Side-chain substitutions in a nanobody designed against a DUF982 protein

The target was a DUF982 domain-containing protein from the Rhizobium/Agrobacterium group.

Target sequence: MATGDWEKPVIIALPGFAHREVAGPFEALALLNEGWPTMAGAPFIKAKVACRAALEDRITPEQARRDFERAAREASRFQR

Starting nanobody, numbered sequentially along the chain: EVQLQESGGGLVQAGGSLRLSCAASGSTLPSNSVGWYRQAPGKQREVVAVIMSGGETFYVDSVKGRFTISRDNAKNTVYLQMNSLKPEDTAVYYCNVYNRGRKNGREWGKGTLVTVSS

Computed backbone of the complex, before any changes:
Amino acid sequence: MATGDWEKPVIIALPGFAHREVAGPFEALALLNEGWPTMAGAPFIKAKVACRAALEDRITPEQARRDFERAAREASRFQR
Amino acid sequence: EVQLQESGGGLVQAGGSLRLSCAASGSTLPSNSVGWYRQAPGKQREVVAVIMSGGETFYVDSVKGRFTISRDNAKNTVYLQMNSLKPEDTAVYYCNVYNRGRKNGREWGKGTLVTVSS
Repeated sequence: MATGDWEKPVIIALPGFAHREVAGPFEALALLNEGWPTMAGAPFIKAKVACRAALEDRITPEQARRDFERAAREASRFQR
Repeated sequence: EVQLQESGGGLVQAGGSLRLSCAASGSTLPSNSVGWYRQAPGKQREVVAVIMSGGETFYVDSVKGRFTISRDNAKNTVYLQMNSLKPEDTAVYYCNVYNRGRKNGREWGKGTLVTVSS
């Protein structure tokens, strides 16, 4: 586990993505920027902002984790 | 599948500079986010610098102002320019590329050793 990673990874299984464990804000932000299924919702925007902030040590990694989880739950309901 | 090759490490005196390279095959780095990490003996691996697919960069505070991450799209290579090196920067440096097709987003290479002597 790298410094700044989440103690417990977030598991995602989204359309168009391989099923995977997301270990921290860097990987989360990369996924959010790589054709995330829903790019207009508040959870998506909050997750991007939070993951950036966590990478810059402006918020805790765990705060970014919660925001990413919300974005992932919203995305899992999206059917394009 | 992407394969990563780190290079550019070596022995350098404090205050010196090195440029690390992360070259990829099997995938294009311009369409991927890339991170540089390091691991000092007996310590956890830590993120050092990140460049996102859109070009946005991030640095940990301990290297801010001294290290610069950049991308050369034509060469499919990401660089870490390390200036004003300190003994605390001594570590094995790794790059990692994020690829949406990967089941686990982290696959580590052998790394490149940077030793900074005082």

All structures here were predicted, and each effect on binding was judged from the modelled interface rather than measured.

The first variant put tyrosine in place of Asn96 and proline in place of Lys103, both in the nanobody's CDR3, and was predicted to strengthen binding. Asn96 had only grazed the target's Phe26, whereas tyrosine packed against that ring and hydrogen-bonded to the neighbouring Glu27. Proline, like the lysine before it, merely brushed the target around Ala18, His19 and Arg20. Elsewhere, the nanobody's Tyr98 traded packing on the target's Arg20 for Phe26, and its Arg106 gained a hydrogen bond to the backbone of the target's Glu21. The tyrosine seemed the likelier contributor, though this variant could not separate the two substitutions. Both entered the working design.

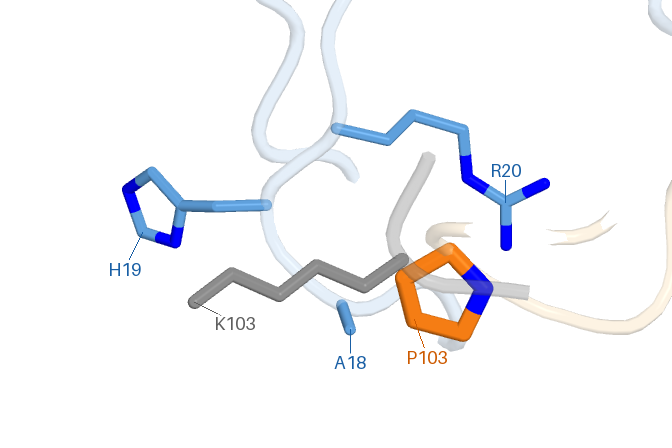
Proline in place of Lys103 near the target's Ala18, His19 and Arg20, with the old side chain gray, the new one orange and target residues blue. Dashes in these pictures mark polar contacts in a single prediction; a bond that most other predictions lack is treated as absent in the text.

Asparagine in place of Tyr98, also in CDR3, was predicted to weaken binding greatly. The tyrosine had lain against the target's Phe26, Glu27, Ala30 and Leu31, a largely nonpolar helical surface. With asparagine, the nanobody could not be placed reliably, perhaps because a small polar group covers such a surface poorly.

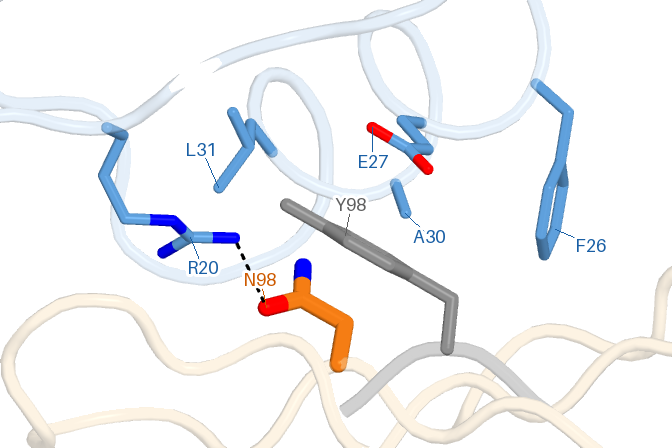
Asparagine in place of Tyr98, with the target's Phe26, Glu27, Ala30 and Leu31.

Histidine in place of Tyr98 gave a poorer predicted binder. Its ring still rested on the target's Glu27, Ala30 and Leu31 but no longer on Phe26, which the framework's Tyr37 now packed against. A smaller, more polar ring appeared to be only a partial replacement for tyrosine.

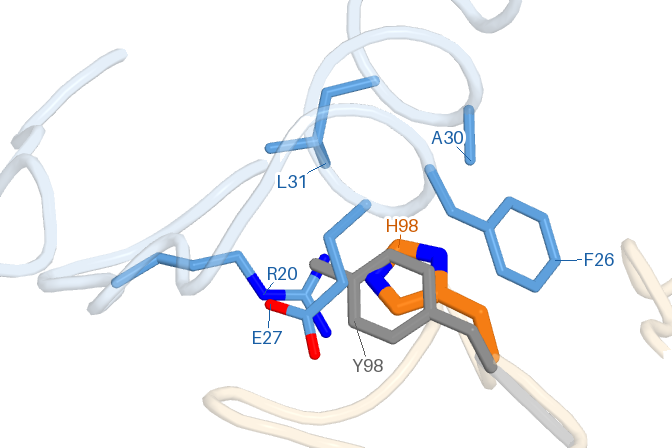
Histidine in place of Tyr98, with the target's Phe26, Glu27, Ala30 and Leu31.

Leucine in place of Tyr98 was predicted to be harmless, though no improvement. It packed only on the target's Glu27, and the nanobody's Arg100 lost its contacts with Phe17 and Arg20 of the target. The contacts did not explain why leucine fared better than histidine, but hydrophobic bulk may have mattered more than an aromatic ring. The working design kept Tyr98.

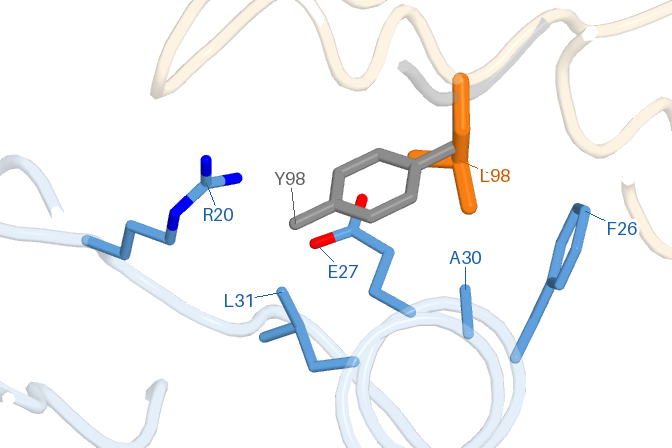
Leucine in place of Tyr98, with the target's Arg20, Phe26, Glu27, Ala30 and Leu31.

Aspartate in place of CDR3's Arg106 was strongly disfavored by the calculation. Arginine had packed against the target's Glu27, formed a salt bridge with it and hydrogen-bonded to the backbone of Glu21. The variant had no dependable binding pose. Aspartate is short, cannot donate that hydrogen bond and would probably repel the glutamate.

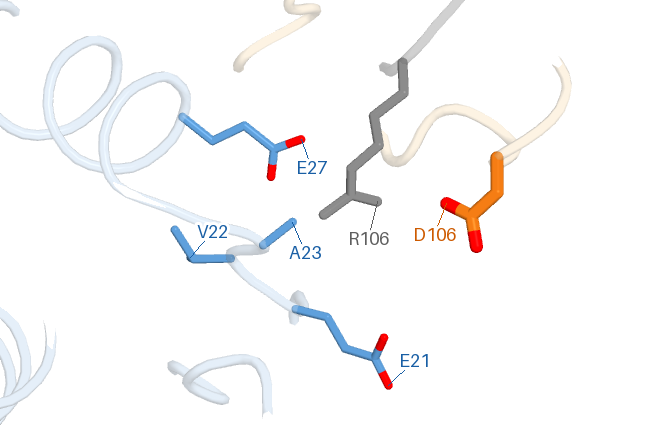
Aspartate in place of Arg106, laid onto the working design's pose, with the target's Glu21, Ala23 and Glu27.

Arginine in place of Asn32 in CDR1, together with serine in place of Arg102 in CDR3, was predicted to destabilize the complex. Asn32 had made no lasting contact, and the new arginine only skimmed the target's Glu34. Position 102 went from a glancing contact with the target's Arg20 to a backbone hydrogen bond. The nanobody's Ser33 also gained hydrogen bonds to the target's Glu34, but its Tyr98 and Arg100 lost packing on Phe26 and Glu34, respectively. The new bonds may not have made up for that packing, and neither substitution could be blamed alone.

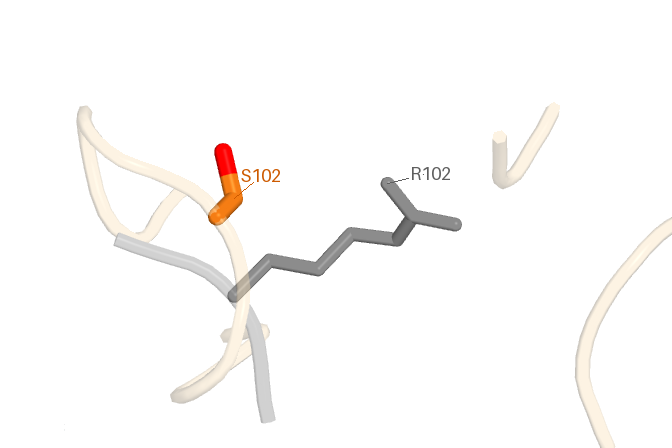
Serine in place of Arg102, with no target residue close enough to be drawn.

Tyrosine in place of Arg106 made a far poorer predicted binder. The modelled pose became uncertain. Tyrosine is long and can donate a hydrogen bond, but it cannot form arginine's salt bridge with the target's Glu27. This suggested that losing the positive charge was costly even without adding a negative one.

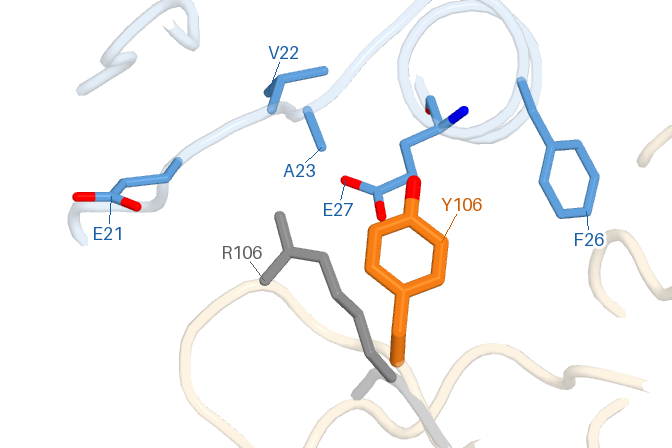
Tyrosine in place of Arg106, laid onto the working design's pose, with the target's Glu21, Phe26 and Glu27.

With serine in place of Tyr98, binding was predicted to weaken sharply. No convincing pose emerged. Serine kept a hydroxyl but lacked the ring that had spanned the target's Phe26, Ala30 and Leu31. Like asparagine, it was probably too small and polar for this patch.

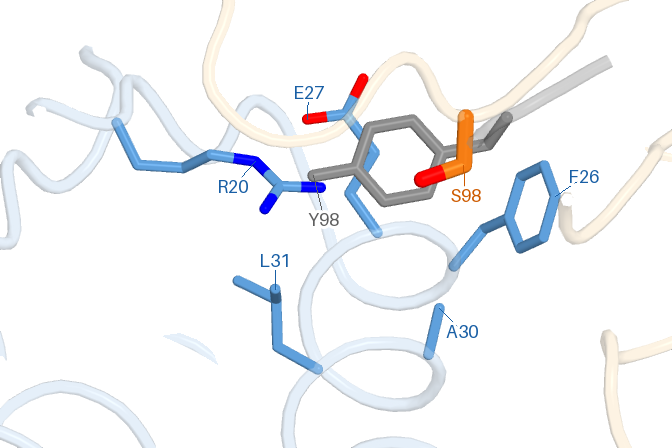
Serine in place of Tyr98, with the target's Phe26, Glu27, Ala30 and Leu31.

Threonine in place of Met52, in CDR2, was predicted to be harmful. Methionine's long, flexible side chain had nestled against the target's Phe26, Leu29 and Ala30, while threonine made only faint contact with Asn33. The short, branched residue apparently could not reach the hydrophobic surface. New packing by the nanobody's Val47 on the target's Leu55 did not compensate.

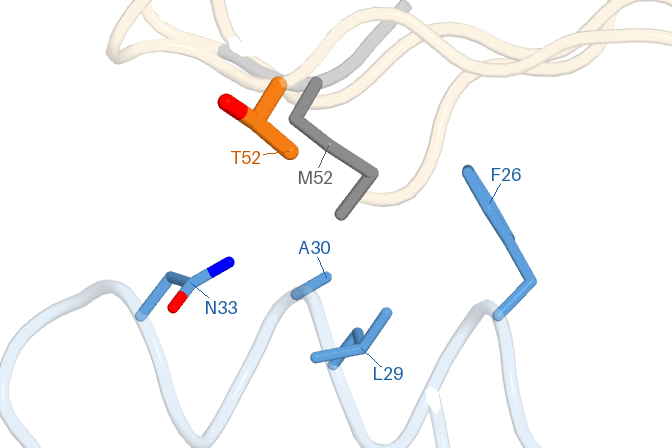
Threonine in place of Met52, with the target's Phe26, Leu29, Ala30 and Asn33.

Phenylalanine in place of Tyr59 in CDR2, combined with serine in place of Tyr98, was heavily disfavored by the calculation. Again the nanobody had no reliable placement. Tyr59 had been at the fringe of the interface, near the target's Glu56, while Tyr98 had covered the patch around Phe26. Serine alone had already caused a large predicted loss, so the result showed only that phenylalanine did not rescue it.

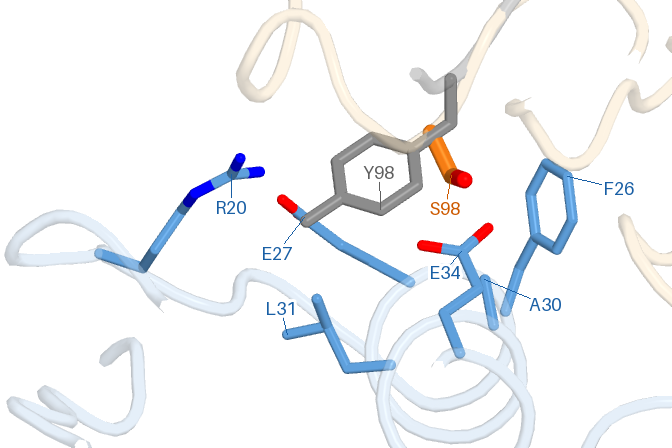
Serine in place of Tyr98 in the double variant, with the target's Phe26, Glu27, Ala30 and Leu31.

Aspartate in place of Pro103 left predicted binding essentially unchanged. Proline had brushed the target's Ala18, His19 and Arg20, and aspartate was just as loosely associated with Ala18 and Arg20. It formed no salt bridge despite the nearby arginine, and proline was retained.

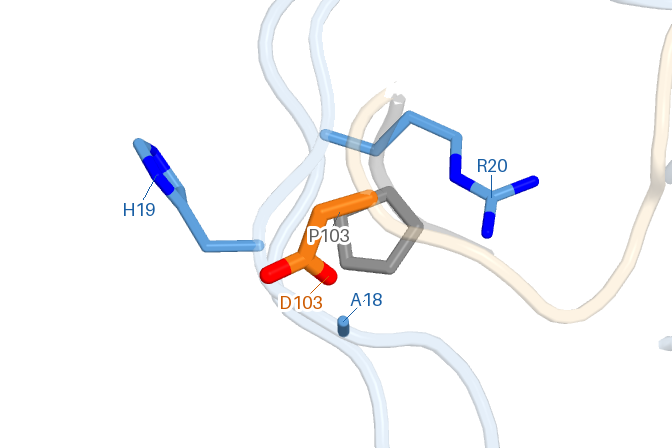
Aspartate in place of Pro103, with the target's Ala18, His19 and Arg20.

Tryptophan in place of Pro103 was neutral in the calculation. The large ring found no persistent contact with the target, and even proline's light contacts disappeared. Tolerance of such different side chains suggested that this position contributed little to the interface. The working design stayed as it was.

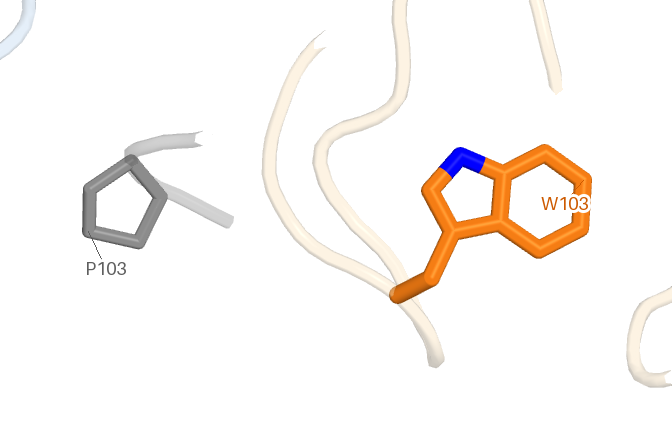
Tryptophan in place of Pro103, with the earlier nanobody laid onto the new pose and no target residue close enough to be drawn.

Tryptophan in place of Arg106 was predicted to weaken binding. The drop was smaller than with aspartate or tyrosine, but the pose was again uncertain, so contacts could not explain the difference. None of these replacements carried a positive charge to pair with the target's Glu27, the likeliest reason that all fell short.

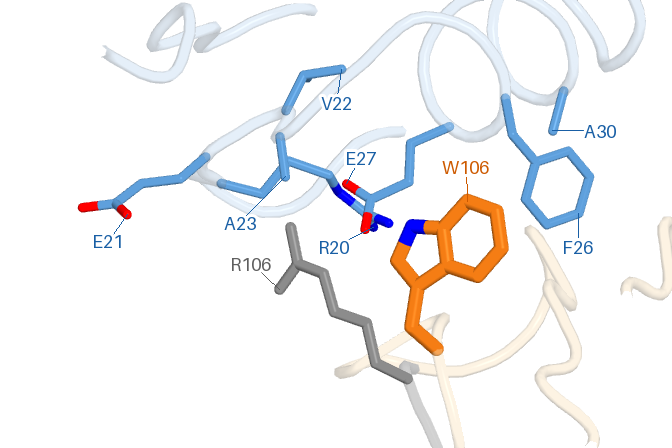
Tryptophan in place of Arg106, with the target's Glu21, Ala23, Phe26 and Glu27.

Proline in place of Arg100, in CDR3, was predicted to stabilize the complex. Arginine had packed on the target's Phe17 and Glu34 and hydrogen-bonded to the backbone of Ala30 and Glu34. Proline gave up Phe17 and those bonds but packed on Ala30, Leu31 and Glu34, and kept the position's backbone hydrogen bond to the target's Arg20. Its compact nonpolar ring probably suited the helix surface and may have stiffened the loop. Farther away, the nanobody's Phe58 and Val60 gained packing on the target's Leu55 and Asp57, respectively. Pro100 joined the working design.

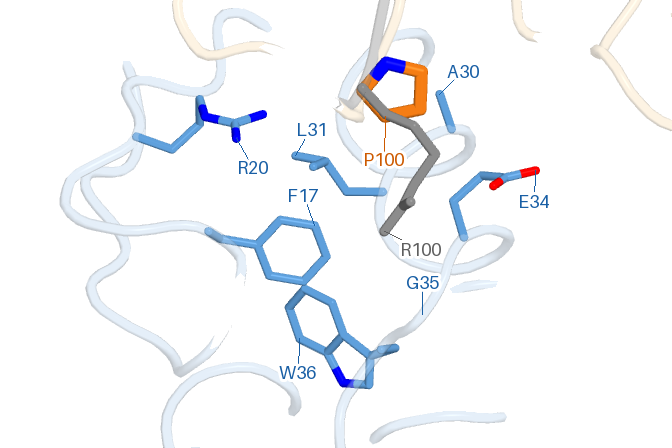
Proline in place of Arg100, with the target's Phe17, Arg20, Ala30, Leu31 and Glu34.

Tyrosine in place of Val34 in CDR1, along with glutamate in place of Tyr59, made no appreciable difference to predicted binding. Before and after, position 34 only grazed the target's Phe26, and position 59 only grazed its Leu55 and Glu56. The nanobody's Val50 gained packing on that leucine. Both altered positions seemed peripheral, although opposing effects could not be excluded, and neither substitution was kept.

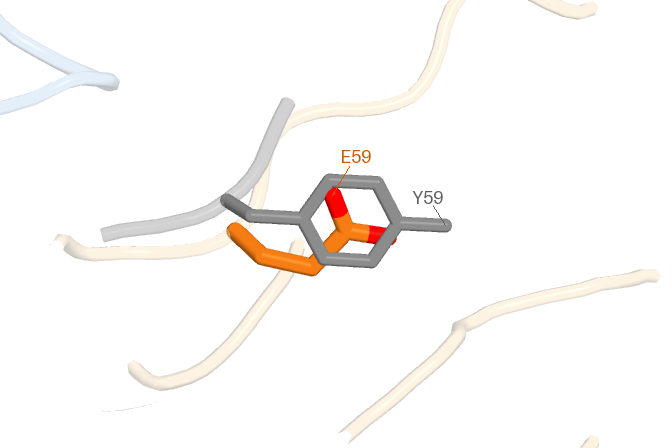
Glutamate in place of Tyr59, with no target residue close enough to be drawn.

Isoleucine in place of Phe58, in CDR2, gave a better predicted binder. It gave up phenylalanine's contact with the target's Leu29 but still packed on Arg52, Leu55 and Glu56. In the framework, Val47 now packed on the target's Leu55, while Asp61 formed a backbone-to-backbone hydrogen bond with the target's Glu56 and rested against its Arg58. The smaller hydrophobic side chain may have let this face of the nanobody settle closer. Ile58 was carried into the working design.

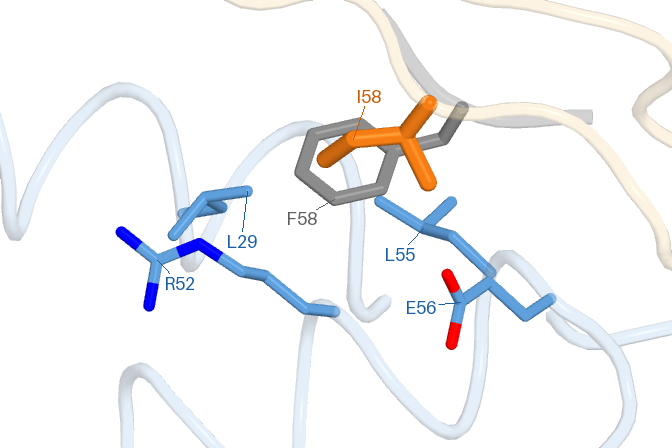
Isoleucine in place of Phe58, with the target's Leu29, Arg52, Leu55 and Glu56.

Valine in place of Ser33 in CDR1, paired with glutamate in place of Pro103, was disfavored by the calculation. Valine kept serine's packing on the target's Phe26 and added Ala30, while glutamate stayed marginal, near the target's His19 and Arg20. However, the nanobody's Met52 lost Phe26 and gained contact with the target's Asn33. Valine may have crowded the methionine, and position 103 had been tolerant before, but neither substitution was tested alone.

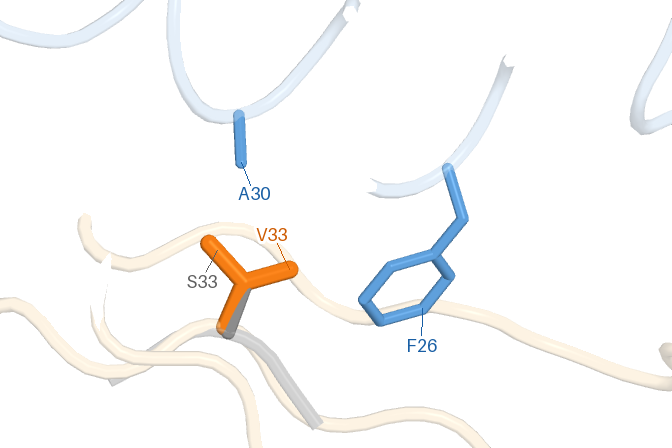
Valine in place of Ser33, with the target's Phe26 and Ala30.

Asparagine in place of Tyr96, restoring the starting residue, was predicted to be harmful. Packing on the target's Phe26 dwindled to a light touch, and the hydrogen bond to its Glu27 disappeared. The nanobody's Arg106 lost its bond to the backbone of the target's Glu21, though it gained a salt bridge with Asp5. This reversal isolated the value of Tyr96, whose ring and hydroxyl apparently served a nonpolar and a charged neighbour at once.

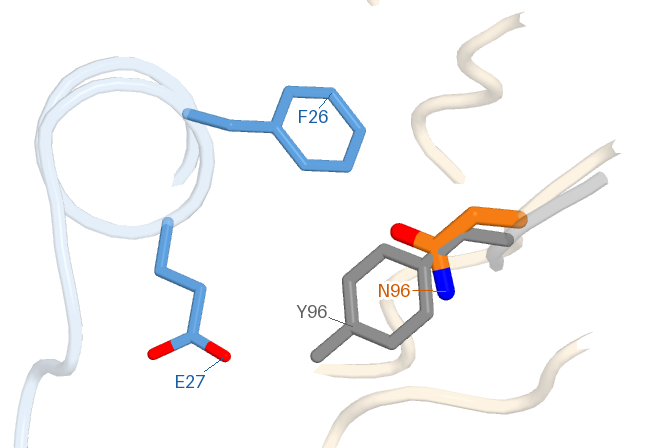
Asparagine in place of Tyr96, with the target's Phe26 and Glu27.

The best design overall carried Ile58, Tyr96, Pro100 and Pro103. It was a far better predicted binder than the starting nanobody, with a confidently modelled interface.

Final sequence: EVQLQESGGGLVQAGGSLRLSCAASGSTLPSNSVGWYRQAPGKQREVVAVIMSGGETIYVDSVKGRFTISRDNAKNTVYLQMNSLKPEDTAVYYCYVYNPGRPNGREWGKGTLVTVSS

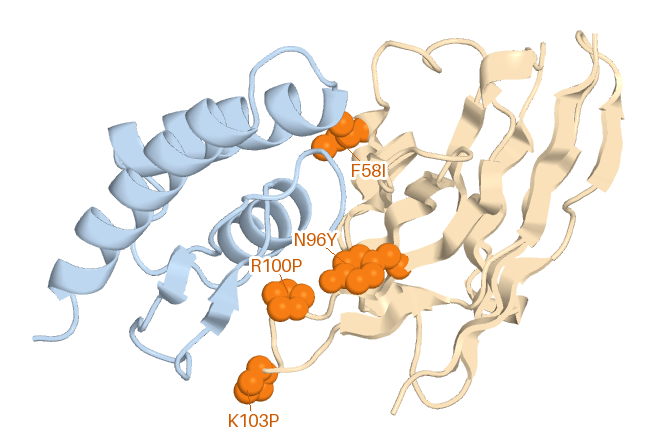
The whole final complex, with the target pale blue, the nanobody pale orange and the side chains that differ from the start as orange spheres.

Taken together, the predictions favored covering the target's helical patch of Phe26, Leu29, Ala30 and Leu31 with nonpolar side chains. On the nanobody, that meant tyrosine at 96, tyrosine or leucine at 98, a long hydrophobic residue such as methionine at 52, and compact proline at 100. The target's Glu27 was best matched by the hydroxyl of the nanobody's Tyr96 and the positive charge of its Arg106. Against the target's Arg52, Leu55 and Glu56, isoleucine was preferred to phenylalanine at position 58. In the final model, the nanobody's Glu56, Asp61 and Lys64 flanked that site with salt bridges to the target's Arg52, Arg58 and Glu56, respectively, though these were never varied.

The calculations argued against small or polar replacements at nanobody positions 52, 96 and 98, and against acidic or aromatic residues at 106. They also gave reason for caution about additions that pull existing side chains off the target's Phe26. Position 103, and less certainly 34 and 59, tolerated change but offered no clear predicted gain.